User: How can a small helical binder cover a site where exposed aromatic rings, many on loops, lie among charged side chains? My target is a YkgJ family cysteine cluster protein from Campylobacterota, and the binder has 73 residues.

Target sequence: MRSIVEKEGFAFRFDQNACTSCNGACCRGESGYIWVNSKEIAQISDFLGMKSEQFKKEYLIKVGYRYSLKELKINGEHFCIFFEEGKGCTIYPVRPMQCRTYPFWDRYKEKKNLQEVCQECKGILLHS

Starting binder: GSRAERYLAIQARIVRRAELVSHLSRDEQIRIIMDYVRRLAENRRIARLLEVSSDEMLRDFVEQLVDYVAEQQ

Folding the sequences together gives this model.
Amino acid sequence: MRSIVEKEGFAFRFDQNACTSCNGACCRGESGYIWVNSKEIAQISDFLGMKSEQFKKEYLIKVGYRYSLKELKINGEHFCIFFEEGKGCTIYPVRPMQCRTYPFWDRYKEKKNLQEVCQECKGILLHS
Amino acid sequence: GSRAERYLAIQARIVRRAELVSHLSRDEQIRIIMDYVRRLAENRRIARLLEVSSDEMLRDFVEQLVDYVAEQQ
Repeated sequence: MRSIVEKEGFAFRFDQNACTSCNGACCRGESGYIWVNSKEIAQISDFLGMKSEQFKKEYLIKVGYRYSLKELKINGEHFCIFFEEGKGCTIYPVRPMQCRTYPFWDRYKEKKNLQEVCQECKGILLHS
Repeated sequence: GSRAERYLAIQARIVRRAELVSHLSRDEQIRIIMDYVRRLAENRRIARLLEVSSDEMLRDFVEQLVDYVAEQQ
């Protein structure tokens, strides 16, 4: 079975199997928002066996009218609350659309941004 | 300002634009605001702050915002 994914407009391919050994590189580093909509909240809370309201209180912060996953700051580095050392993303099967579409984000279609994503994502396979 | 303050400032700009077109059909509002957000996201700092990574993400964000504005009257 092929694990390599392509998407039109991108100068790279992505090897999904790299995620099994990656230790969550995209789930850590600089602080940022990982947005979740109401459908994703339901999906993740169901996966965890939690009521949605409890899930919101324990794992989300509200920013304006939107919700983002919480993060932890450890030794100057920020981690998604669902990151676990040695495992990566503990909700991988139900991760938010933002995480599910990475690294195929529109900004990475531009050459000037390619080095950034290649340094972050070990699954990137550059085309010759 | 903090990351939250910067995000909320950008969101307020988008909300103000959405208020100007709130008299149009929902589909037209969504189309106009998506175009506006795309132009804002040409700035890398704004793009990273909004995390509008794809058309699907952008539409989801804009639909929530348009509905939010409608609820505010």

Reply: It has to shield those rings from water without stranding the polar groups beside them. Every structure and outcome here is computed, with no binding measurements behind it. Each variant is compared with the template, the best design up to that point, and mutations always refer to the binder.

User: In helix 1, Arg3 touches target Tyr33, hydrogen-bonds to Ser31 and pairs with Glu71, while binder Gln11 meets target Tyr65. Suppose p.Arg3Leu + p.Gln11Leu were present. Would the binder be poorer?

Reply: Yes, it is predicted to be poorer. Neither leucine keeps a consistent hold on the target. The lost contacts probably explain this, though the two mutations share the blame.

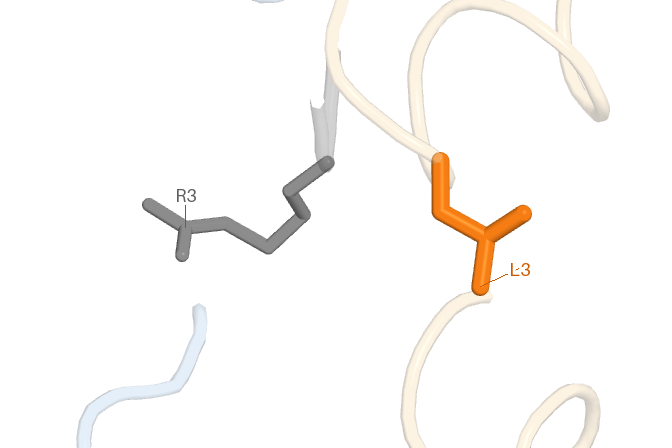
The p.Arg3Leu site, with the old binder overlaid on the new pose, the old side chain gray and the new orange; target residues, blue in close-ups, are too distant to appear. Each close-up shows one of several predicted models, with close polar atoms joined by dashes; the text counts only contacts that most of the models share.

User: In helix 4, Met57 rests against target Met97 and Gln98, and Leu65 against target Tyr65. Gain, loss or no change from p.Met57Tyr + p.Leu65Trp?

Reply: A large predicted loss. The binder cannot be placed reliably, so its new contacts are unknown. One or both rings may be too bulky.

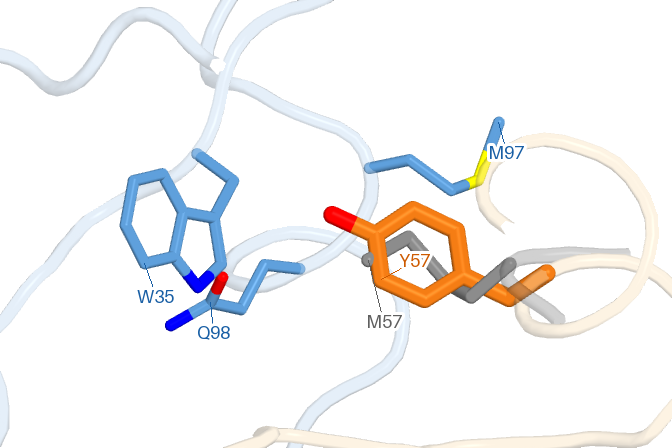
The p.Met57Tyr site with target Trp35, Met97 and Gln98.

User: Back at Arg3, with its target partners Ser31, Tyr33 and Glu71, is p.Arg3Met stronger or weaker than the template?

Reply: Stronger in the prediction, and it becomes the template. Met3 gives up the hydrogen bond and salt bridge but lies along target Ser31, Gly32 and Tyr33, while binder Glu51 gains a salt bridge to target Arg107. A flexible, unbranched side chain may follow this loop better than leucine.

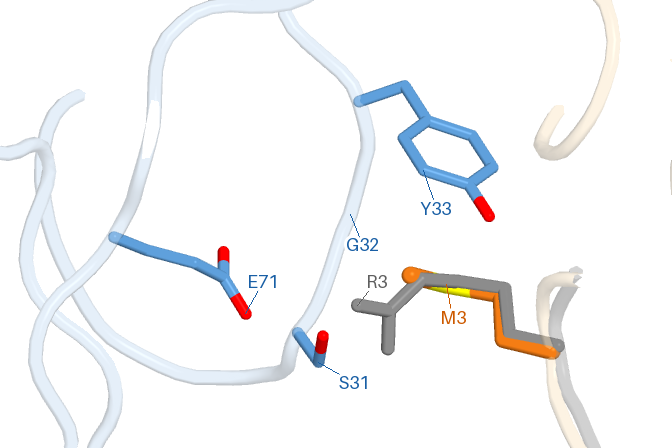
The p.Arg3Met site with target Ser31, Gly32, Tyr33 and Glu71.

User: Phe61 in helix 4 contacts target Tyr65 and Arg66. Is p.Phe61Val worth synthesizing for tighter binding?

Reply: No, it is expected to bind far worse. Val61 keeps only Arg66. Binder Met57 picks up target Trp35, but Leu50 loses its backbone hydrogen bond to target Arg66, and Glu51 loses target Trp35 and Arg107. The ring may brace the surrounding interface.

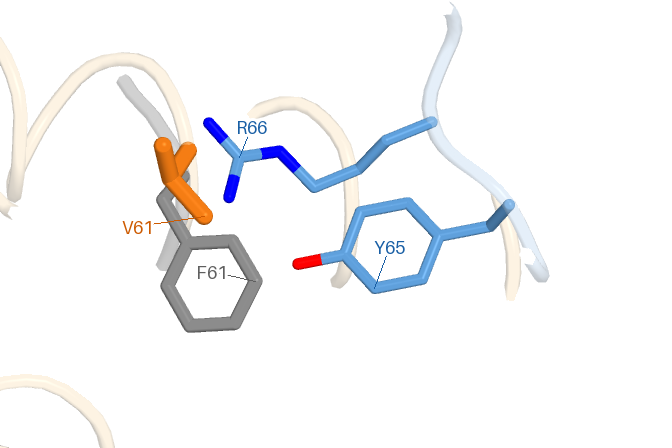
The p.Phe61Val site with target Tyr65 and Arg66.

User: Gln11 touches target Tyr65, and loop residue Glu51 meets target Trp35, Gln98, Trp105 and Arg107. Would p.Gln11Ile + p.Glu51Leu make a poorer binder?

Reply: Yes, much poorer by prediction. Both positions keep their packing, but the Arg107 salt bridge goes, as does binder Leu50's backbone bond to target Arg66. Leucine may distort the loop, although this variant cannot separate the mutations.

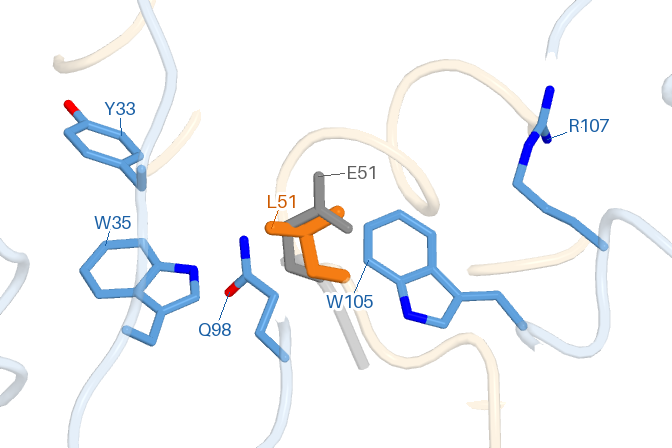
The p.Glu51Leu site with target Tyr33, Trp35, Gln98, Trp105 and Arg107.

User: In that loop, Ser53 touches target Trp105 and bonds backbone to backbone with target Asp106, which Ser54 grazes. Gain, loss or no change from p.Ser53Glu + p.Ser54Ala?

Reply: A computed gain, and both join the template. Glu53 keeps those contacts and engages target Arg107 through packing, a salt bridge and a hydrogen bond to its backbone. Ala54 settles against target Thr101. Together these apparently outweigh losing Glu51's salt bridge and Leu50's bond to target Arg66.

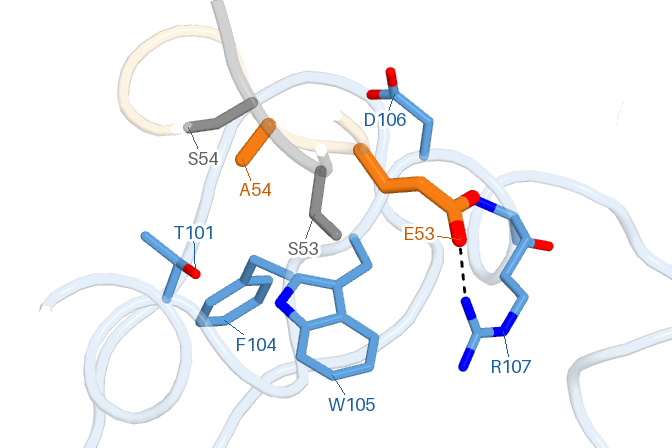
The p.Ser53Glu + p.Ser54Ala sites with target Thr101, Phe104, Trp105, Asp106 and Arg107.

User: Tyr7 in helix 1 sits against target Tyr33, Trp35 and Val63 and hydrogen-bonds to Arg66. Is p.Tyr7Ile stronger or weaker?

Reply: Weaker, as modelled. Ile7 retains only Tyr33 and Trp35. Binder Gln64 gains target Asn37, but Met3 slips off target Ser31 and Gly32, and Ala4 loses its backbone bond to target Tyr33. Tyrosine's reach and hydroxyl probably tie these patches together.

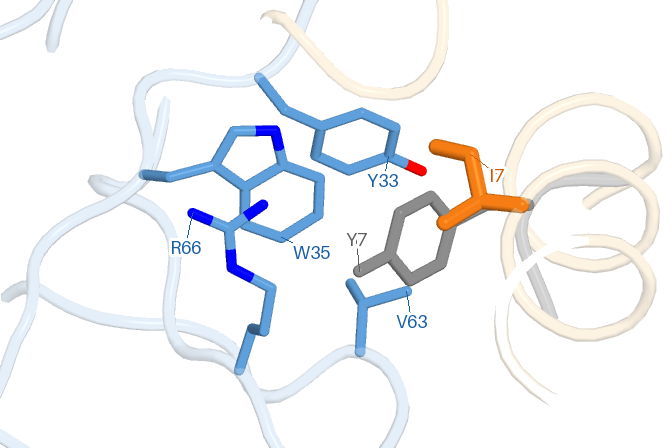
The p.Tyr7Ile site with target Tyr33, Trp35, Val63 and Arg66.

User: Leu50 in helix 3 makes a backbone hydrogen bond to target Trp35. Is p.Leu50Trp worth making?

Reply: No, predicted binding is far worse. Trp50 only skims target Arg66. Binder Phe61 gains target Tyr65, but Ala4 loses its bond to target Tyr33, and Glu51 its contact with target Gln98. The large indole may push the backbone out of position.

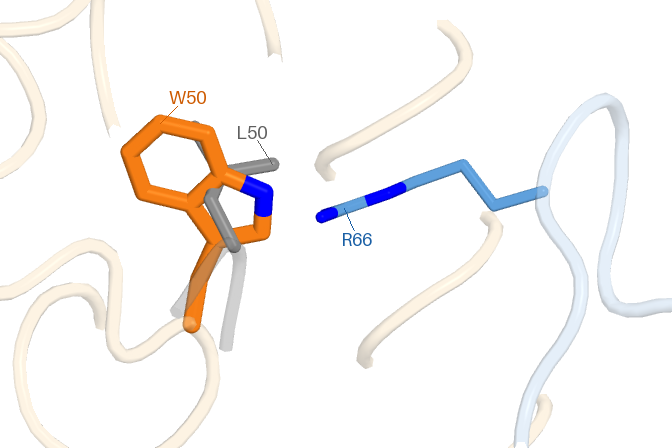
The p.Leu50Trp site with target Arg66.

User: Ala4 in helix 1 has that backbone bond to target Tyr33. Suppose p.Ala4Ile were present. Would binding suffer?

Reply: Yes, it is expected to. Ile4 reaches target Val63 but loses the hydrogen bond, suggesting that a small residue lets the helix approach closely.

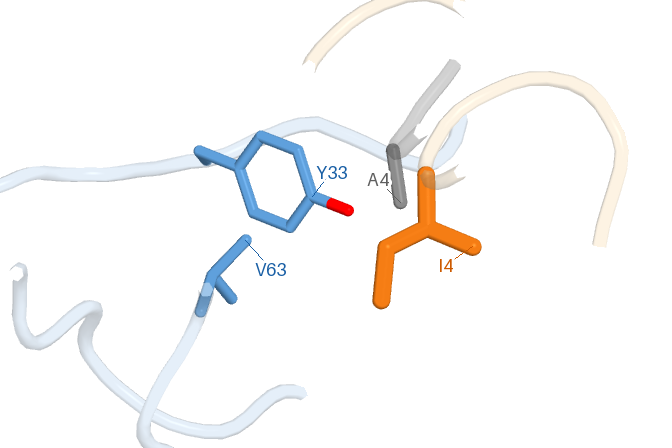
The p.Ala4Ile site with target Tyr33 and Val63.

User: Glu51 now lies against target Trp35 and Gln98. Gain, loss or no change from p.Glu51Gly?

Reply: A predicted gain, carried into the template. Gly51 hardly contacts either, but binder Arg44 now meets target Arg107, Leu49 meets target Tyr33, and Leu50 regains its backbone bond to target Arg66. Glycine's small size and backbone freedom may let its neighbours settle in.

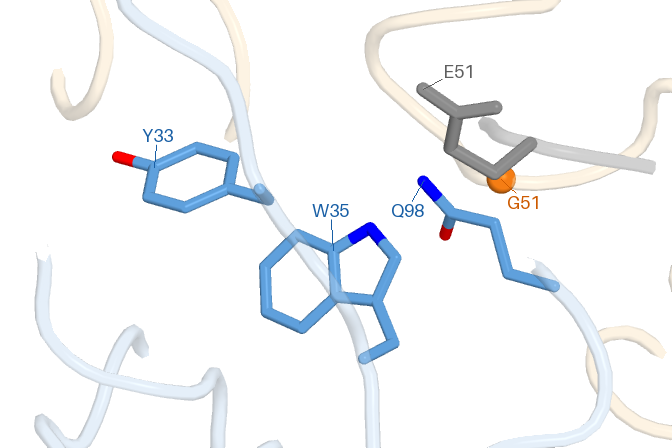
The p.Glu51Gly site with target Tyr33, Trp35 and Gln98.

User: Gln11 still leans on target Tyr65. Is p.Gln11Glu stronger or weaker?

Reply: Neither, it is modelled on par with the template, which stays. Glu11 keeps the contact, so a charge seems tolerable here.

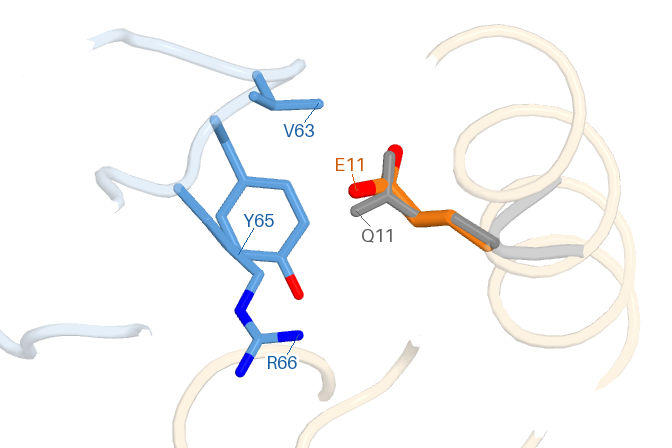
The p.Gln11Glu site with target Val63, Tyr65 and Arg66.

User: Asp55 in helix 4 sits near another negative charge, target Asp106. Does p.Asp55Glu merit synthesis?

Reply: Probably not, as predicted binding looks unchanged. Glu55 stays near Asp106, presumably leaving any repulsion in place.

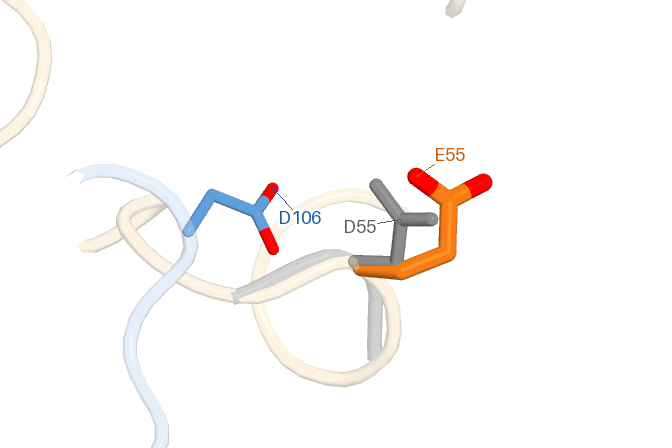
The p.Asp55Glu site with target Asp106.

User: Suppose p.Gln11Ile alone altered the contact with target Tyr65. Would the binder be poorer?

Reply: No, it is computed to be about as good, though Ile11 only brushes the ring. That contact seems dispensable, which points to p.Glu51Leu in the earlier paired loss, albeit on a different template.

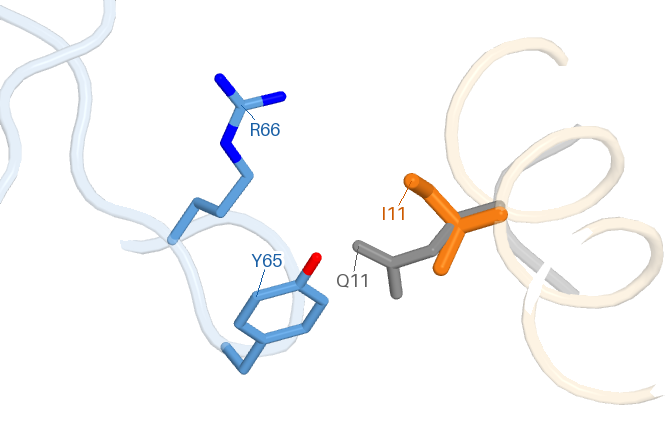
The p.Gln11Ile site with target Tyr65 and Arg66.

User: Leu50 now has backbone bonds to target Trp35 and Arg66. Gain, loss or no change from p.Leu50Glu?

Reply: A large predicted loss. Glu50 keeps the Arg66 bond and adds a salt bridge there, but loses Trp35. Binder Leu65 gains target Tyr65, while Ala4 and Ala54 lose target Tyr33 and Thr101, respectively. With tryptophan also faring badly, leucine's shape and nonpolar character probably help seat this segment.

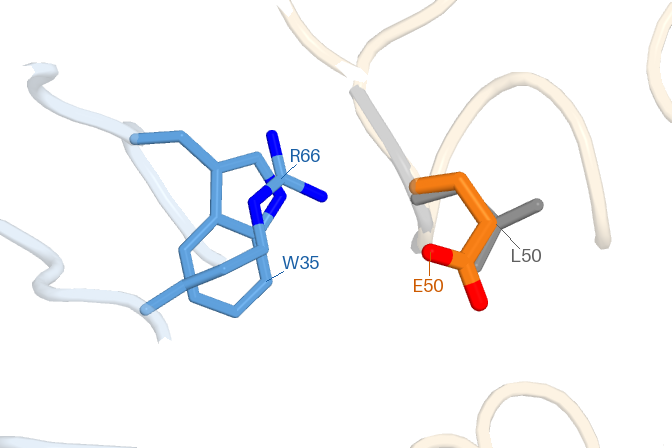
The p.Leu50Glu site with target Trp35 and Arg66.

User: Binder Leu65 only grazes target Tyr65. Is p.Leu65Val stronger or weaker?

Reply: Neither, by prediction. Val65 is just as peripheral, and binder Arg48 picks up target Trp105. Shortening so marginal a side chain likely costs little.

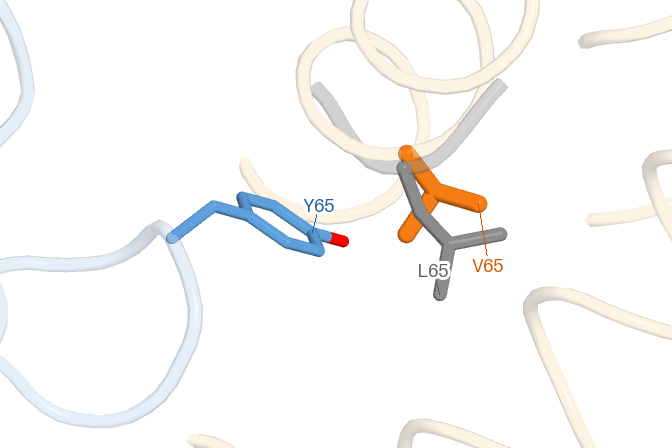
The p.Leu65Val site with target Tyr65.

User: Arg44 in helix 3 pairs with target Glu116 and touches the like-charged target Arg107. Is p.Arg44Pro worth synthesizing?

Reply: Probably not, since expected binding is about the same. Pro44 loses the salt bridge and scarcely reaches Arg107. Lost attraction and relieved repulsion may cancel.

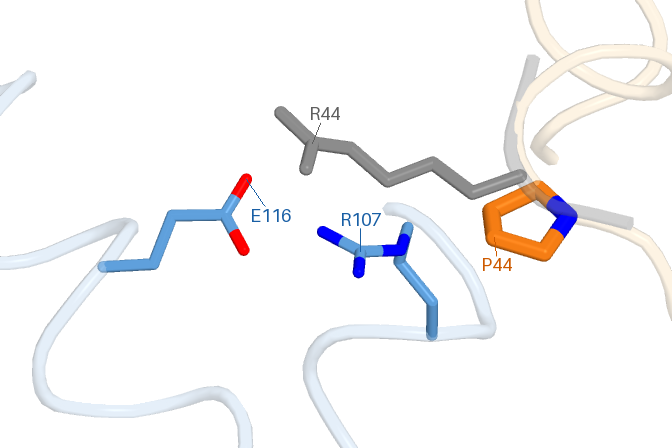
The p.Arg44Pro site with target Arg107 and Glu116.

User: Tyr68 in helix 4 rests on target Tyr65. Would p.Tyr68Val make a poorer binder?

Reply: No, it is modelled as about equally good. Val68 maintains the contact, which apparently needs no ring from the binder.

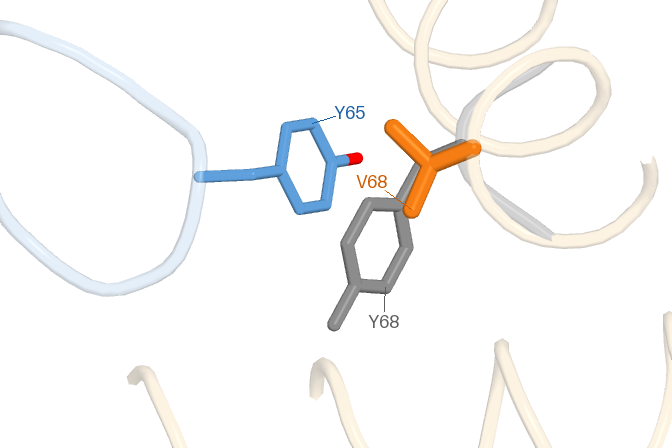
The p.Tyr68Val site with target Tyr65.

User: Glu56 in helix 4 touches target Met97. Gain, loss or no change from p.Glu56Gln?

Reply: No appreciable change is predicted. Gln56 also touches Met97, so the charge probably contributes little.

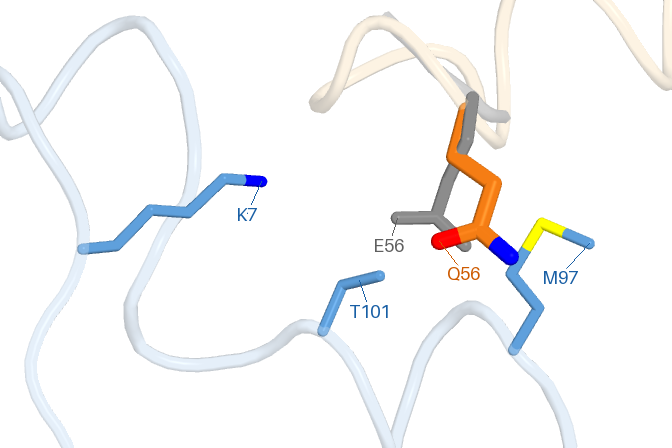
The p.Glu56Gln site with target Lys7, Met97 and Thr101.

User: The template still has Arg44 by target Arg107 and Glu116, and Leu65 grazing target Tyr65. Is p.Arg44Asn + p.Leu65Tyr stronger or weaker?

Reply: Weaker, as computed. Asn44 touches and hydrogen-bonds to Arg107 but loses Glu116. The new tyrosine meets target Tyr65, while binder Tyr7 loses target Tyr33. Since proline at 44 is tolerated without the salt bridge, bulk at 65 is a plausible cause, but neither mutation is isolated.

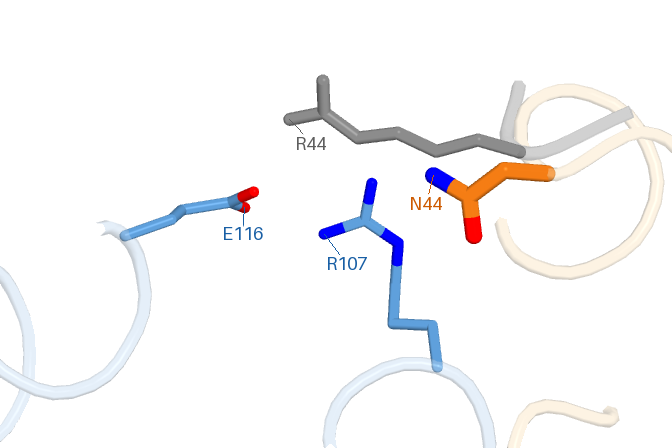
The p.Arg44Asn site with target Arg107 and Glu116.

User: Which design ranks highest overall?

Reply: The one carrying p.Arg3Met + p.Glu51Gly + p.Ser53Glu + p.Ser54Ala. It is predicted to be far better than the start, with a confidently modelled interface.

Its sequence: GSMAERYLAIQARIVRRAELVSHLSRDEQIRIIMDYVRRLAENRRIARLLGVEADEMLRDFVEQLVDYVAEQQ

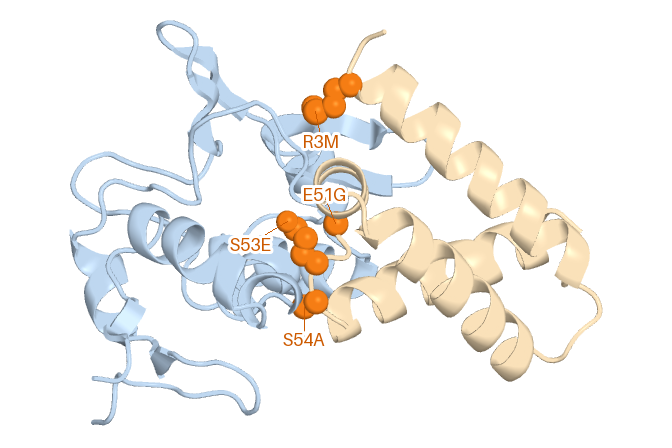
The whole final complex, with the target pale blue, the binder pale orange and side chains that differ from the start as orange spheres.

User: What does this target want from a binder?

Reply: In helix 1, the predictions favor flexible methionine at 3 along target Ser31 to Tyr33, small alanine at 4, and tyrosine at 7 spanning target Tyr33, Trp35, Val63 and Arg66. They favor leucine at 50 followed by glycine, with binder residues 49 and 50 making backbone hydrogen bonds to the target. Glutamate at 53 and alanine at 54 are favored as a pair beside target Trp105, Asp106 and Thr101, although the glutamate's salt bridge does not persist in the final model.

In helix 4, they favor phenylalanine at 61 against target Arg66. Met57 and Asp60 cover target Met97, but neither is varied alone. Binder positions 11, 44, 55, 56, 65 and 68 each accept at least one substitution with little predicted effect.

The changes to avoid are enlarging 4, shrinking the aromatics at 7 or 61, and putting bulk or negative charge at 50. Paired mutations also cast doubt on leucine at 3 or 51 and large rings at 57 or 65. Overall, the predictions favor side chains that let the backbone fit closely, even over one that offers an extra salt bridge.